The binder, an antibody Fv, covers a surface of the divalent-cation tolerance protein CutA from Gammaproteobacteria that takes in two helical stretches, several strand residues and the neighboring loops.

Target sequence: MSNDSPYLIVFSTCPDERVAEHVAETLIDRRQAACVNIIPKIRSIYHWKGNIERDWEVLLLIKTHKAQFQALEDTIVELHPYELPEIVAVSLETGLADYLRWIDSTLEPEE

Starting design: VH: QVQLVQSGAEVKKPGSSVKVSCKVSGGGAFLAVINWVRQAPGQGLEWMGRILPPVDYINYAQKFQGRVTITADESTSTAYMELSSLRSEDTAVYYCARQLGVLGLKIWGQGTMVTVSS VL: DIQMTQSPSSLSASVGDRVTITCQASQDVSRLLNWYQHKPGKAPNLLISDASTLHTGVPSRFSGSGSGTHFTFTISSLQPEDIATYYCQHIEGKEHGTFGQGTKLEIK

Predicted starting complex, target first:
Amino acid sequence: MSNDSPYLIVFSTCPDERVAEHVAETLIDRRQAACVNIIPKIRSIYHWKGNIERDWEVLLLIKTHKAQFQALEDTIVELHPYELPEIVAVSLETGLADYLRWIDSTLEPEE
Amino acid sequence: QVQLVQSGAEVKKPGSSVKVSCKVSGGGAFLAVINWVRQAPGQGLEWMGRILPPVDYINYAQKFQGRVTITADESTSTAYMELSSLRSEDTAVYYCARQLGVLGLKIWGQGTMVTVSS
Amino acid sequence: DIQMTQSPSSLSASVGDRVTITCQASQDVSRLLNWYQHKPGKAPNLLISDASTLHTGVPSRFSGSGSGTHFTFTISSLQPEDIATYYCQHIEGKEHGTFGQGTKLEIK
Repeated sequence: MSNDSPYLIVFSTCPDERVAEHVAETLIDRRQAACVNIIPKIRSIYHWKGNIERDWEVLLLIKTHKAQFQALEDTIVELHPYELPEIVAVSLETGLADYLRWIDSTLEPEE
Repeated sequence: QVQLVQSGAEVKKPGSSVKVSCKVSGGGAFLAVINWVRQAPGQGLEWMGRILPPVDYINYAQKFQGRVTITADESTSTAYMELSSLRSEDTAVYYCARQLGVLGLKIWGQGTMVTVSS
Repeated sequence: DIQMTQSPSSLSASVGDRVTITCQASQDVSRLLNWYQHKPGKAPNLLISDASTLHTGVPSRFSGSGSGTHFTFTISSLQPEDIATYYCQHIEGKEHGTFGQGTKLEIK
């Protein structure tokens, strides 16, 4: 059950809600994500060019499967206005079985 | 296949404006980020700005802030770059190009020569 | 700001020569550097991404290497069609990366 789970939560950040919605909708339309949560008004703090930078951003929390990751990554790189977008993932250790099966069915192409 | 086709060459007087078009064809290609880059005679490549057309997310190079306006019309799959208060040093070939993140600017329009002369 | 300095600014070489162009970044840019070819009358053409990865369809005589602040672009055997200006460009995170000033390559 909790072994090498194929289900992922993928994190990506966007400059505003409009970009975030565009990326999220495209991932859903292409069956590369089952669900995308959009979390507005995150505060990003990081080092850049010898300074500490502070930005307001929008966080995408993307529920998907390892099988879809490469296609998902390619889509985000294509659509994202940042030249180096954040795309990082963690495996789900466990989950409600019916919810995980829903992810599987949602990622399958329709006929 | 994605293709970017730009409007034709223009001759303009100093102080006027020019609006260059970039029509994007092929697949869902207009969903992606379009950049504008120019090259004046004897000069290198100079980035002007970019747009994500579906949501009008726009960045401008600081040098052109206040003079450049980048827009998009989703119904015609066309991006536009307008440069105002033209000077002779704005004589250049203007390109649109599709961004692919860290892979760079992969697909380019054919270029639009803009000549600014009295 | 990260400055990209190419060397040399111009270069003349004979067909068959090995040609080397360098690009220096003012700060560490990891492997986040691309190379473009710009032939007269044509749009710029992306040759190399991520310092060393050849774009599909690019001849194998072109190569790139380096990381950090020092990058090298090489043509192993110069061909007549390689007359162009070559540009490096670093990749920024959220902002746009800058182009080097270019290296004009001519055939003797």

Every structure and every change in binding described here comes from computer prediction, not from experiment. Binder residues are marked HC (heavy chain) or LC (light chain), and unmarked residues belong to CutA. Numbering is sequential along each chain.

## Round 1

What does LC G93L/H96P do in CDR-L3?

The pair is computed to be strongly unfavorable. In the parent sequence, LC Gly93 forms backbone hydrogen bonds with Glu83 and Leu84, while LC His96 grazes Glu83. The variant cannot be placed reliably on the target. Proline may distort the loop, but the two effects cannot be separated.

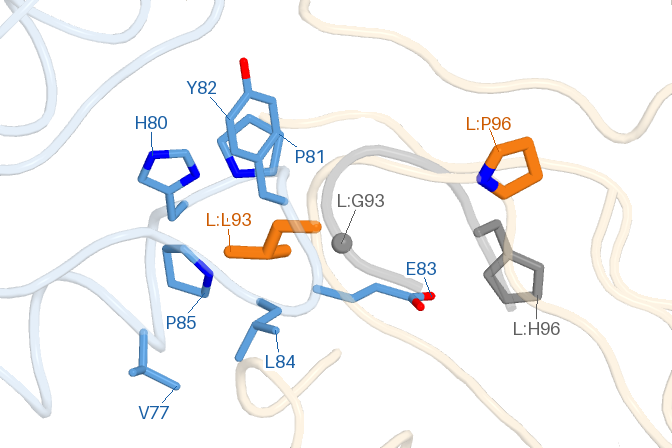
LC G93L/H96P overlaid on the parent pose near Glu83 and Leu84, with old side chains gray, new ones orange and target residues blue. Here and below, any dashes link polar atoms that lie close in one sampled model; the text follows the consensus of the predictions, so the two can differ.

## Round 2

How does LC S30G, in CDR-L1, fare?

It is computed to be neutral and is not kept. Neither serine nor glycine makes lasting contact with CutA, which probably explains the indifference.

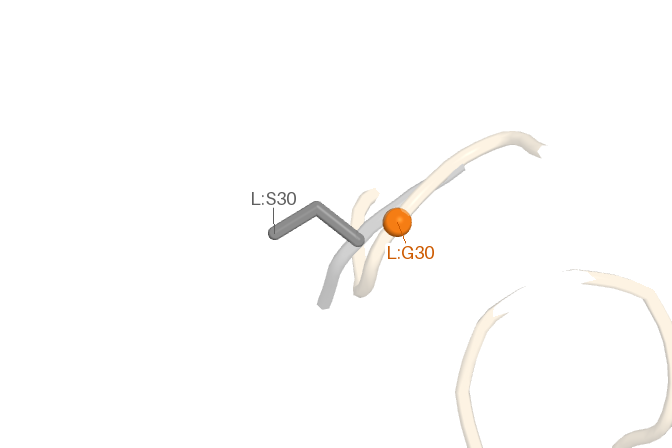
LC S30G, with no target residue near enough to show.

## Round 3

Does exchanging one positive side chain for another, LC K94R, matter?

The computed effect is negligible, and lysine stays. LC Lys94 hydrogen-bonds to Tyr46, lies against Tyr46 and Tyr82, and forms salt bridges with Asp55 and Glu57. Arginine retains both tyrosine contacts and the Glu57 bridge, apparently enough for this acidic, aromatic patch.

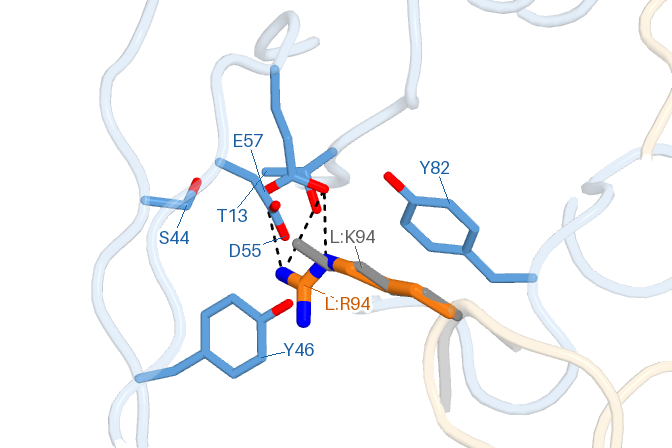
LC K94R with Tyr46, Asp55, Glu57 and Tyr82.

## Round 4

What happens when HC L31D, in CDR-H1, is combined with LC G93Y?

The combination is computed to be favorable and becomes the parent sequence. HC Leu31 contacts His22, whereas the aspartate forms a salt bridge with Arg30 and touches Leu79, although it sits near the like charge of Glu78. LC Tyr93 keeps glycine's backbone bonds and adds packing against Tyr46, Trp48, Tyr82 and Leu84. Either the charge pair or the filled aromatic pocket could account for the gain.

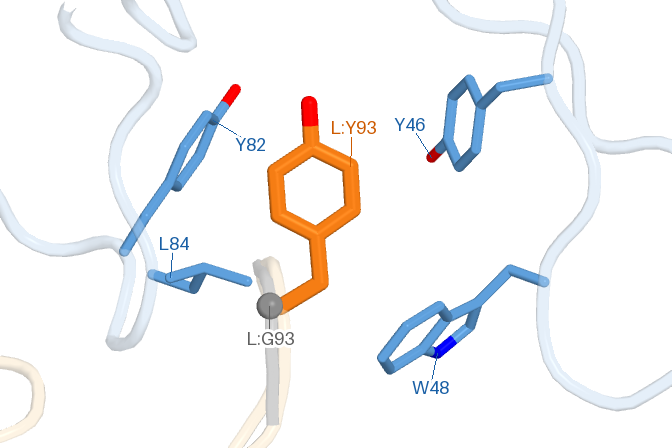
LC G93Y among Tyr46, Trp48, Tyr82 and Leu84.

## Round 5

How does CDR-H1 respond to a large aromatic, HC D31W?

This mutation is computed to be highly unfavorable. Aspartate's bridge to Arg30 is no longer possible, and no dependable binding arrangement emerges. Lost charge and added bulk may both contribute.

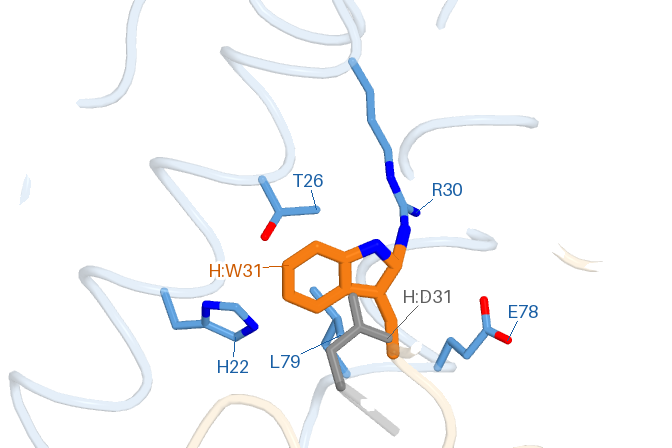
HC D31W near His22, Arg30, Glu78 and Leu79.

## Round 6

What follows from HC R98D/L100I in CDR-H3?

The computed result is very unfavorable, leaving the complex uncertain. In the parent sequence, HC Arg98 pairs with Glu78, and HC Leu100 only brushes Val77 and Glu78. Repulsion between the new aspartate and Glu78 is a plausible cause, though isoleucine may share responsibility.

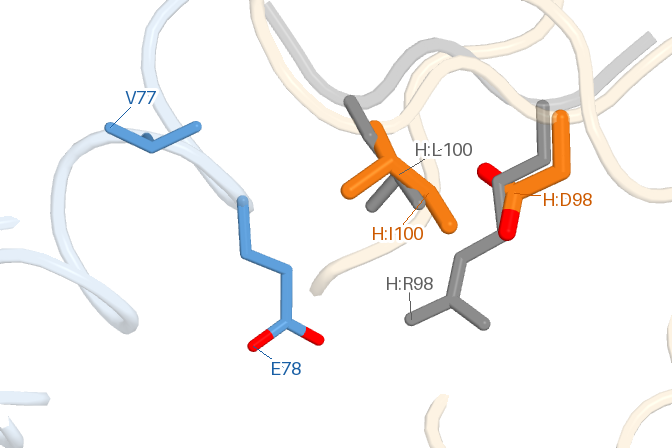
HC R98D/L100I overlaid on the parent pose beside Val77 and Glu78.

## Round 7

How do HC Y57E, in CDR-H2, and LC E92N perform together?

They are computed to be strongly unfavorable, with no trustworthy placement. HC Tyr57 normally rests on Pro15, Asp16, Val19 and Pro81, while LC Glu92 bridges to Lys49 and hydrogen-bonds with Trp48, Glu83 and Leu84. Putting an acid near Asp16 and removing Lys49's charge partner could each be costly.

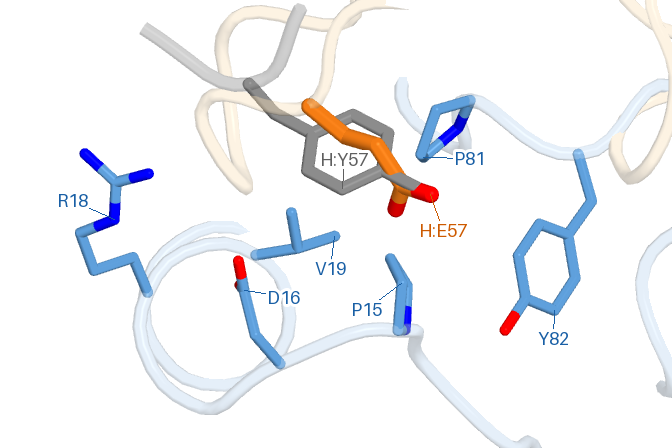
HC Y57E overlaid on the parent pose near Pro15, Asp16, Val19 and Pro81.

## Round 8

What does adding a charge to CDR-H2 with HC L52R do?

The change is computed to be very unfavorable. HC Leu52 sits against Val19, and with arginine the binder's position becomes unclear. A long, charged side chain probably suits this nonpolar spot poorly.

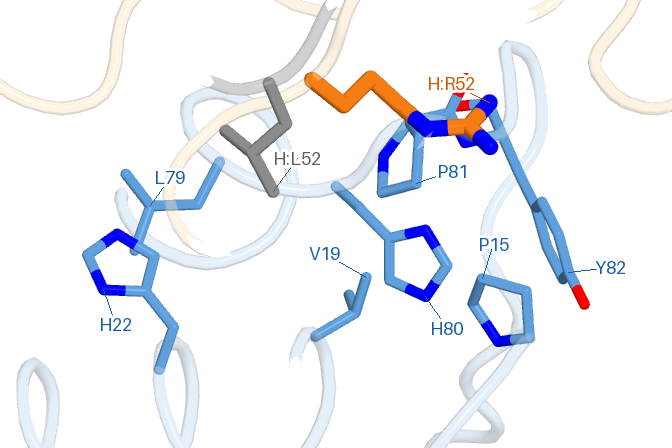
HC L52R overlaid on the parent pose near Val19, His22 and Leu79.

## Round 9

How does HC R98W compare with the parent sequence?

It is computed to be unfavorable. Tryptophan lies against Glu78 but cannot reproduce arginine's salt bridge, and HC Gln99 loses its hydrogen bond to the Pro81 backbone. Packing seems a poor substitute for charge here.

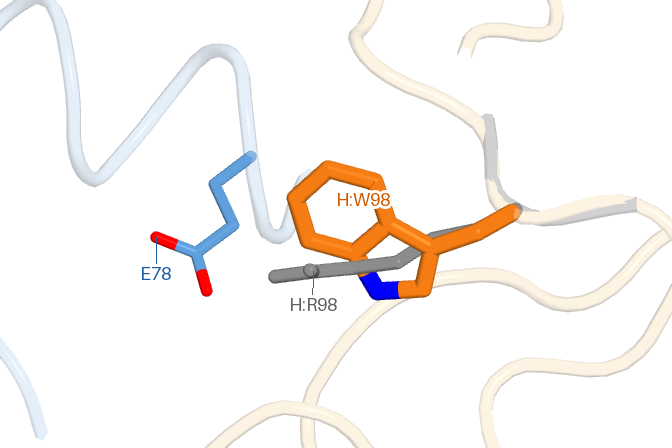
HC R98W beside Glu78.

## Round 10

What comes of making CDR-H3 more polar with HC L100Q?

Computed to be favorable, this mutation is carried forward. Leucine only skims Val77 and Glu78, and glutamine has no persistent contact, so the benefit looks indirect. CDR-H1 gains backbone hydrogen bonds from HC Asp31 to His22 and HC Val33 to Glu78, plus packing of HC Ala32 against Glu78. These apparently outweigh the lost contacts of HC Gln99 with Pro81 and HC Val102 with Glu83 and Leu84.

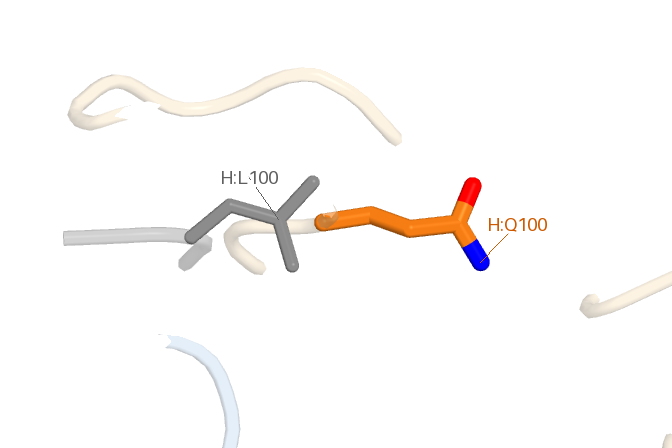
HC L100Q, with the old binder overlaid on the new pose and no target residue in range.

## Round 11

Does removing a CDR-H2 charge through HC D56S make a difference?

It does, and the computed effect is unfavorable. Aspartate just reaches Arg18, while serine holds no contact. Elsewhere, the backbone bonds of HC Asp31 to His22 and HC Val33 to Glu78 disappear, and HC Gln99 switches its bond from Val77 to Pro81. HC Arg50 and HC Val102 gain contacts with Glu83. The small local change does not clearly explain the result.

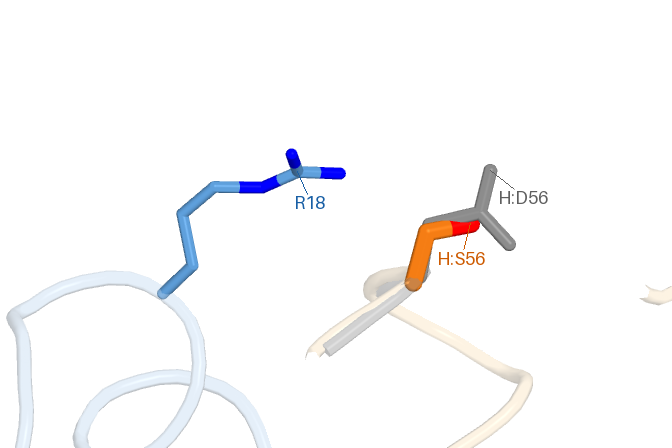
HC D56S beside Arg18.

## Round 12

What if HC D31G removes a side chain altogether?

Glycine is computed to be highly unfavorable, and the complex is poorly defined. HC Asp31 provides a backbone bond to His22 and the bridge to Arg30. Glycine and tryptophan both forfeit that bridge, suggesting the charge matters despite nearby Glu78. Glycine may also loosen the loop.

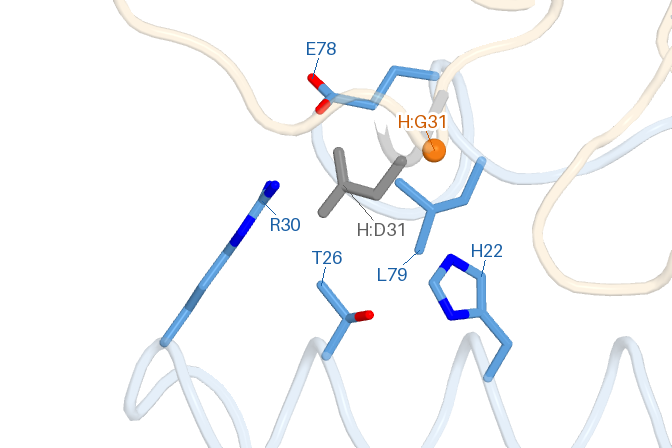
HC D31G overlaid on the parent pose near His22, Arg30 and Glu78.

## Round 13

How does the shorter, uncharged side chain of HC R50T fare in CDR-H2?

The computed outcome is essentially unchanged, so arginine remains. Threonine gives up arginine's hydrogen bond to the Pro81 backbone, while LC His96 gains packing against Glu83, perhaps compensating.

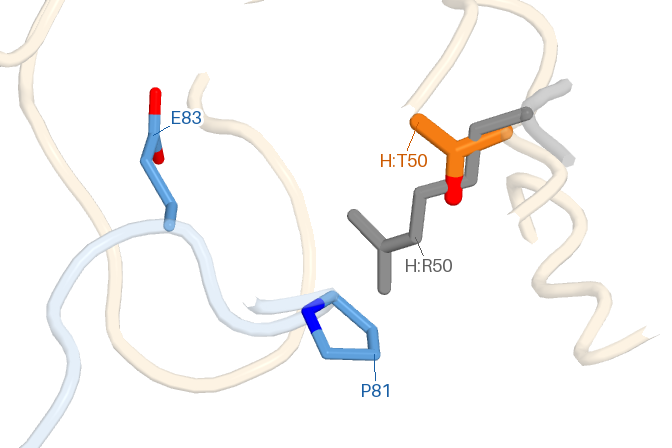
HC R50T with Pro81 and Glu83.

## Round 14

What results from enlarging two small residues, HC A32V and LC G97N?

Together they are computed to be strongly unfavorable and yield no reliable arrangement. HC Ala32 fits against Glu78, and the LC Gly97 backbone hydrogen-bonds to Glu83. Either site may lack room, but neither mutation is tested alone.

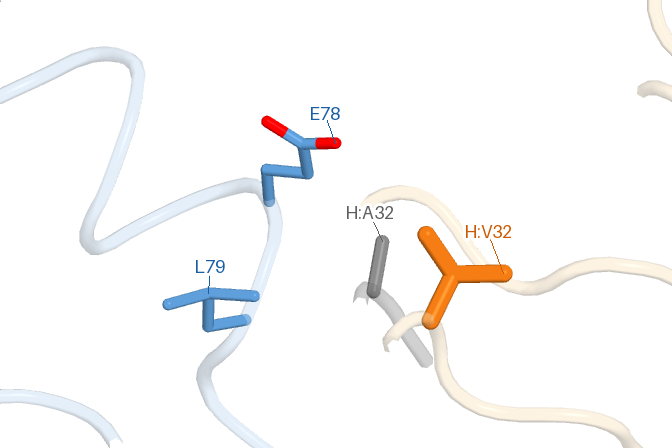
HC A32V beside Glu78 and Leu79.

## Round 15

What does HC Q99V do in CDR-H3?

Valine is computed to be favorable and joins the parent sequence. Glutamine both touches Val77 and hydrogen-bonds to its backbone, whereas valine keeps only the packing. LC His96 gains a hydrogen bond and packing with Glu83, while LC Glu92 loses its backbone bond to Leu84. A compact nonpolar partner may suit Val77, though the benefit could also be indirect.

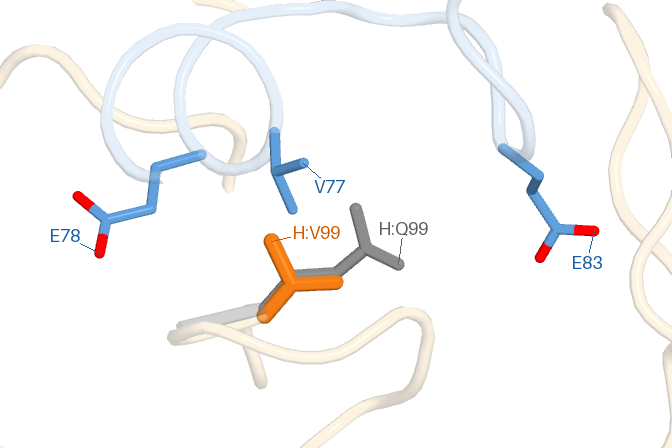
HC Q99V with Val77, Glu78 and Glu83.

## Round 16

How do two new rings, HC L52F and LC Y93H, affect the design?

The pair is computed to be very unfavorable. HC Phe52 retains leucine's contacts with His22 and Leu79 but loses Val19. LC His93 preserves tyrosine's contacts except Tyr82. Packing of HC Ala32 against Glu78 and HC Val55 against His22 also goes, while HC Asp31 rearranges against His22 and Leu79. Poorer nonpolar fit at either mutated site may be responsible.

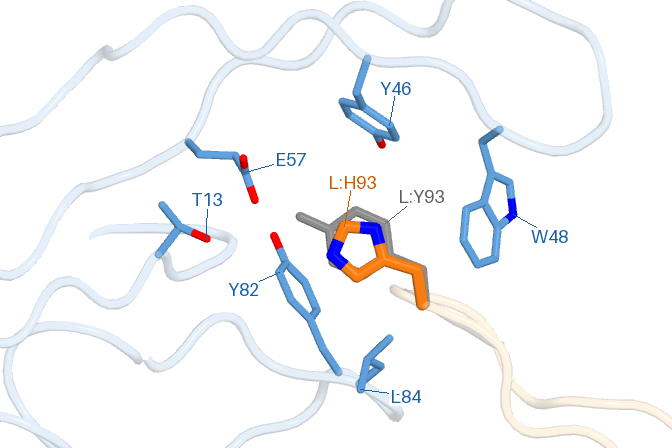
LC Y93H among Tyr46, Trp48, Tyr82 and Leu84.

## What the predictions favor

The best design comes from round 15 and carries HC L31D/Q99V/L100Q with LC G93Y. Its predicted binding is far more favorable than that of the starting design.

Final design: VH: QVQLVQSGAEVKKPGSSVKVSCKVSGGGAFDAVINWVRQAPGQGLEWMGRILPPVDYINYAQKFQGRVTITADESTSTAYMELSSLRSEDTAVYYCARVQGVLGLKIWGQGTMVTVSS VL: DIQMTQSPSSLSASVGDRVTITCQASQDVSRLLNWYQHKPGKAPNLLISDASTLHTGVPSRFSGSGSGTHFTFTISSLQPEDIATYYCQHIEYKEHGTFGQGTKLEIK

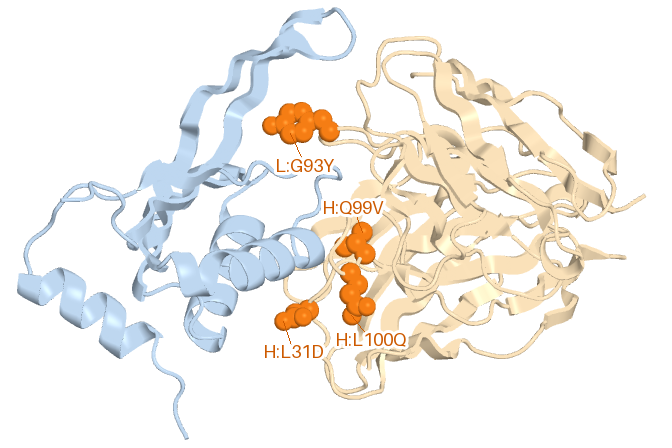
The whole final complex, with the target pale blue, the binder pale orange and side chains that differ from the start as orange spheres.

On the light chain, the predictions favor a CDR-L3 whose backbone bonds to Glu83 and Leu84, with tyrosine at LC 93 against Tyr46, Trp48 and Tyr82. An acid at LC 92 meets Lys49, and either lysine or arginine at LC 94 meets Glu57.

On the heavy chain, they favor complementary charges along the helices: aspartate at HC 31 for Arg30 and arginine at HC 98 for Glu78. HC Leu52, HC Val55 and HC Tyr57 cover the surface around Val19, and HC Val99 covers Val77. HC Gln100 and HC Asp56 are preferred despite little direct contact, while LC 30 and HC 50 tolerate the substitutions tried.

The predictions argue against removing the charges at HC 31 and HC 98 or placing arginine at HC 52. Paired mutations also suggest, less certainly, avoiding extra bulk at HC 32, HC 52 and LC 97, proline at LC 96, and replacement of the tyrosines at HC 57 and LC 93.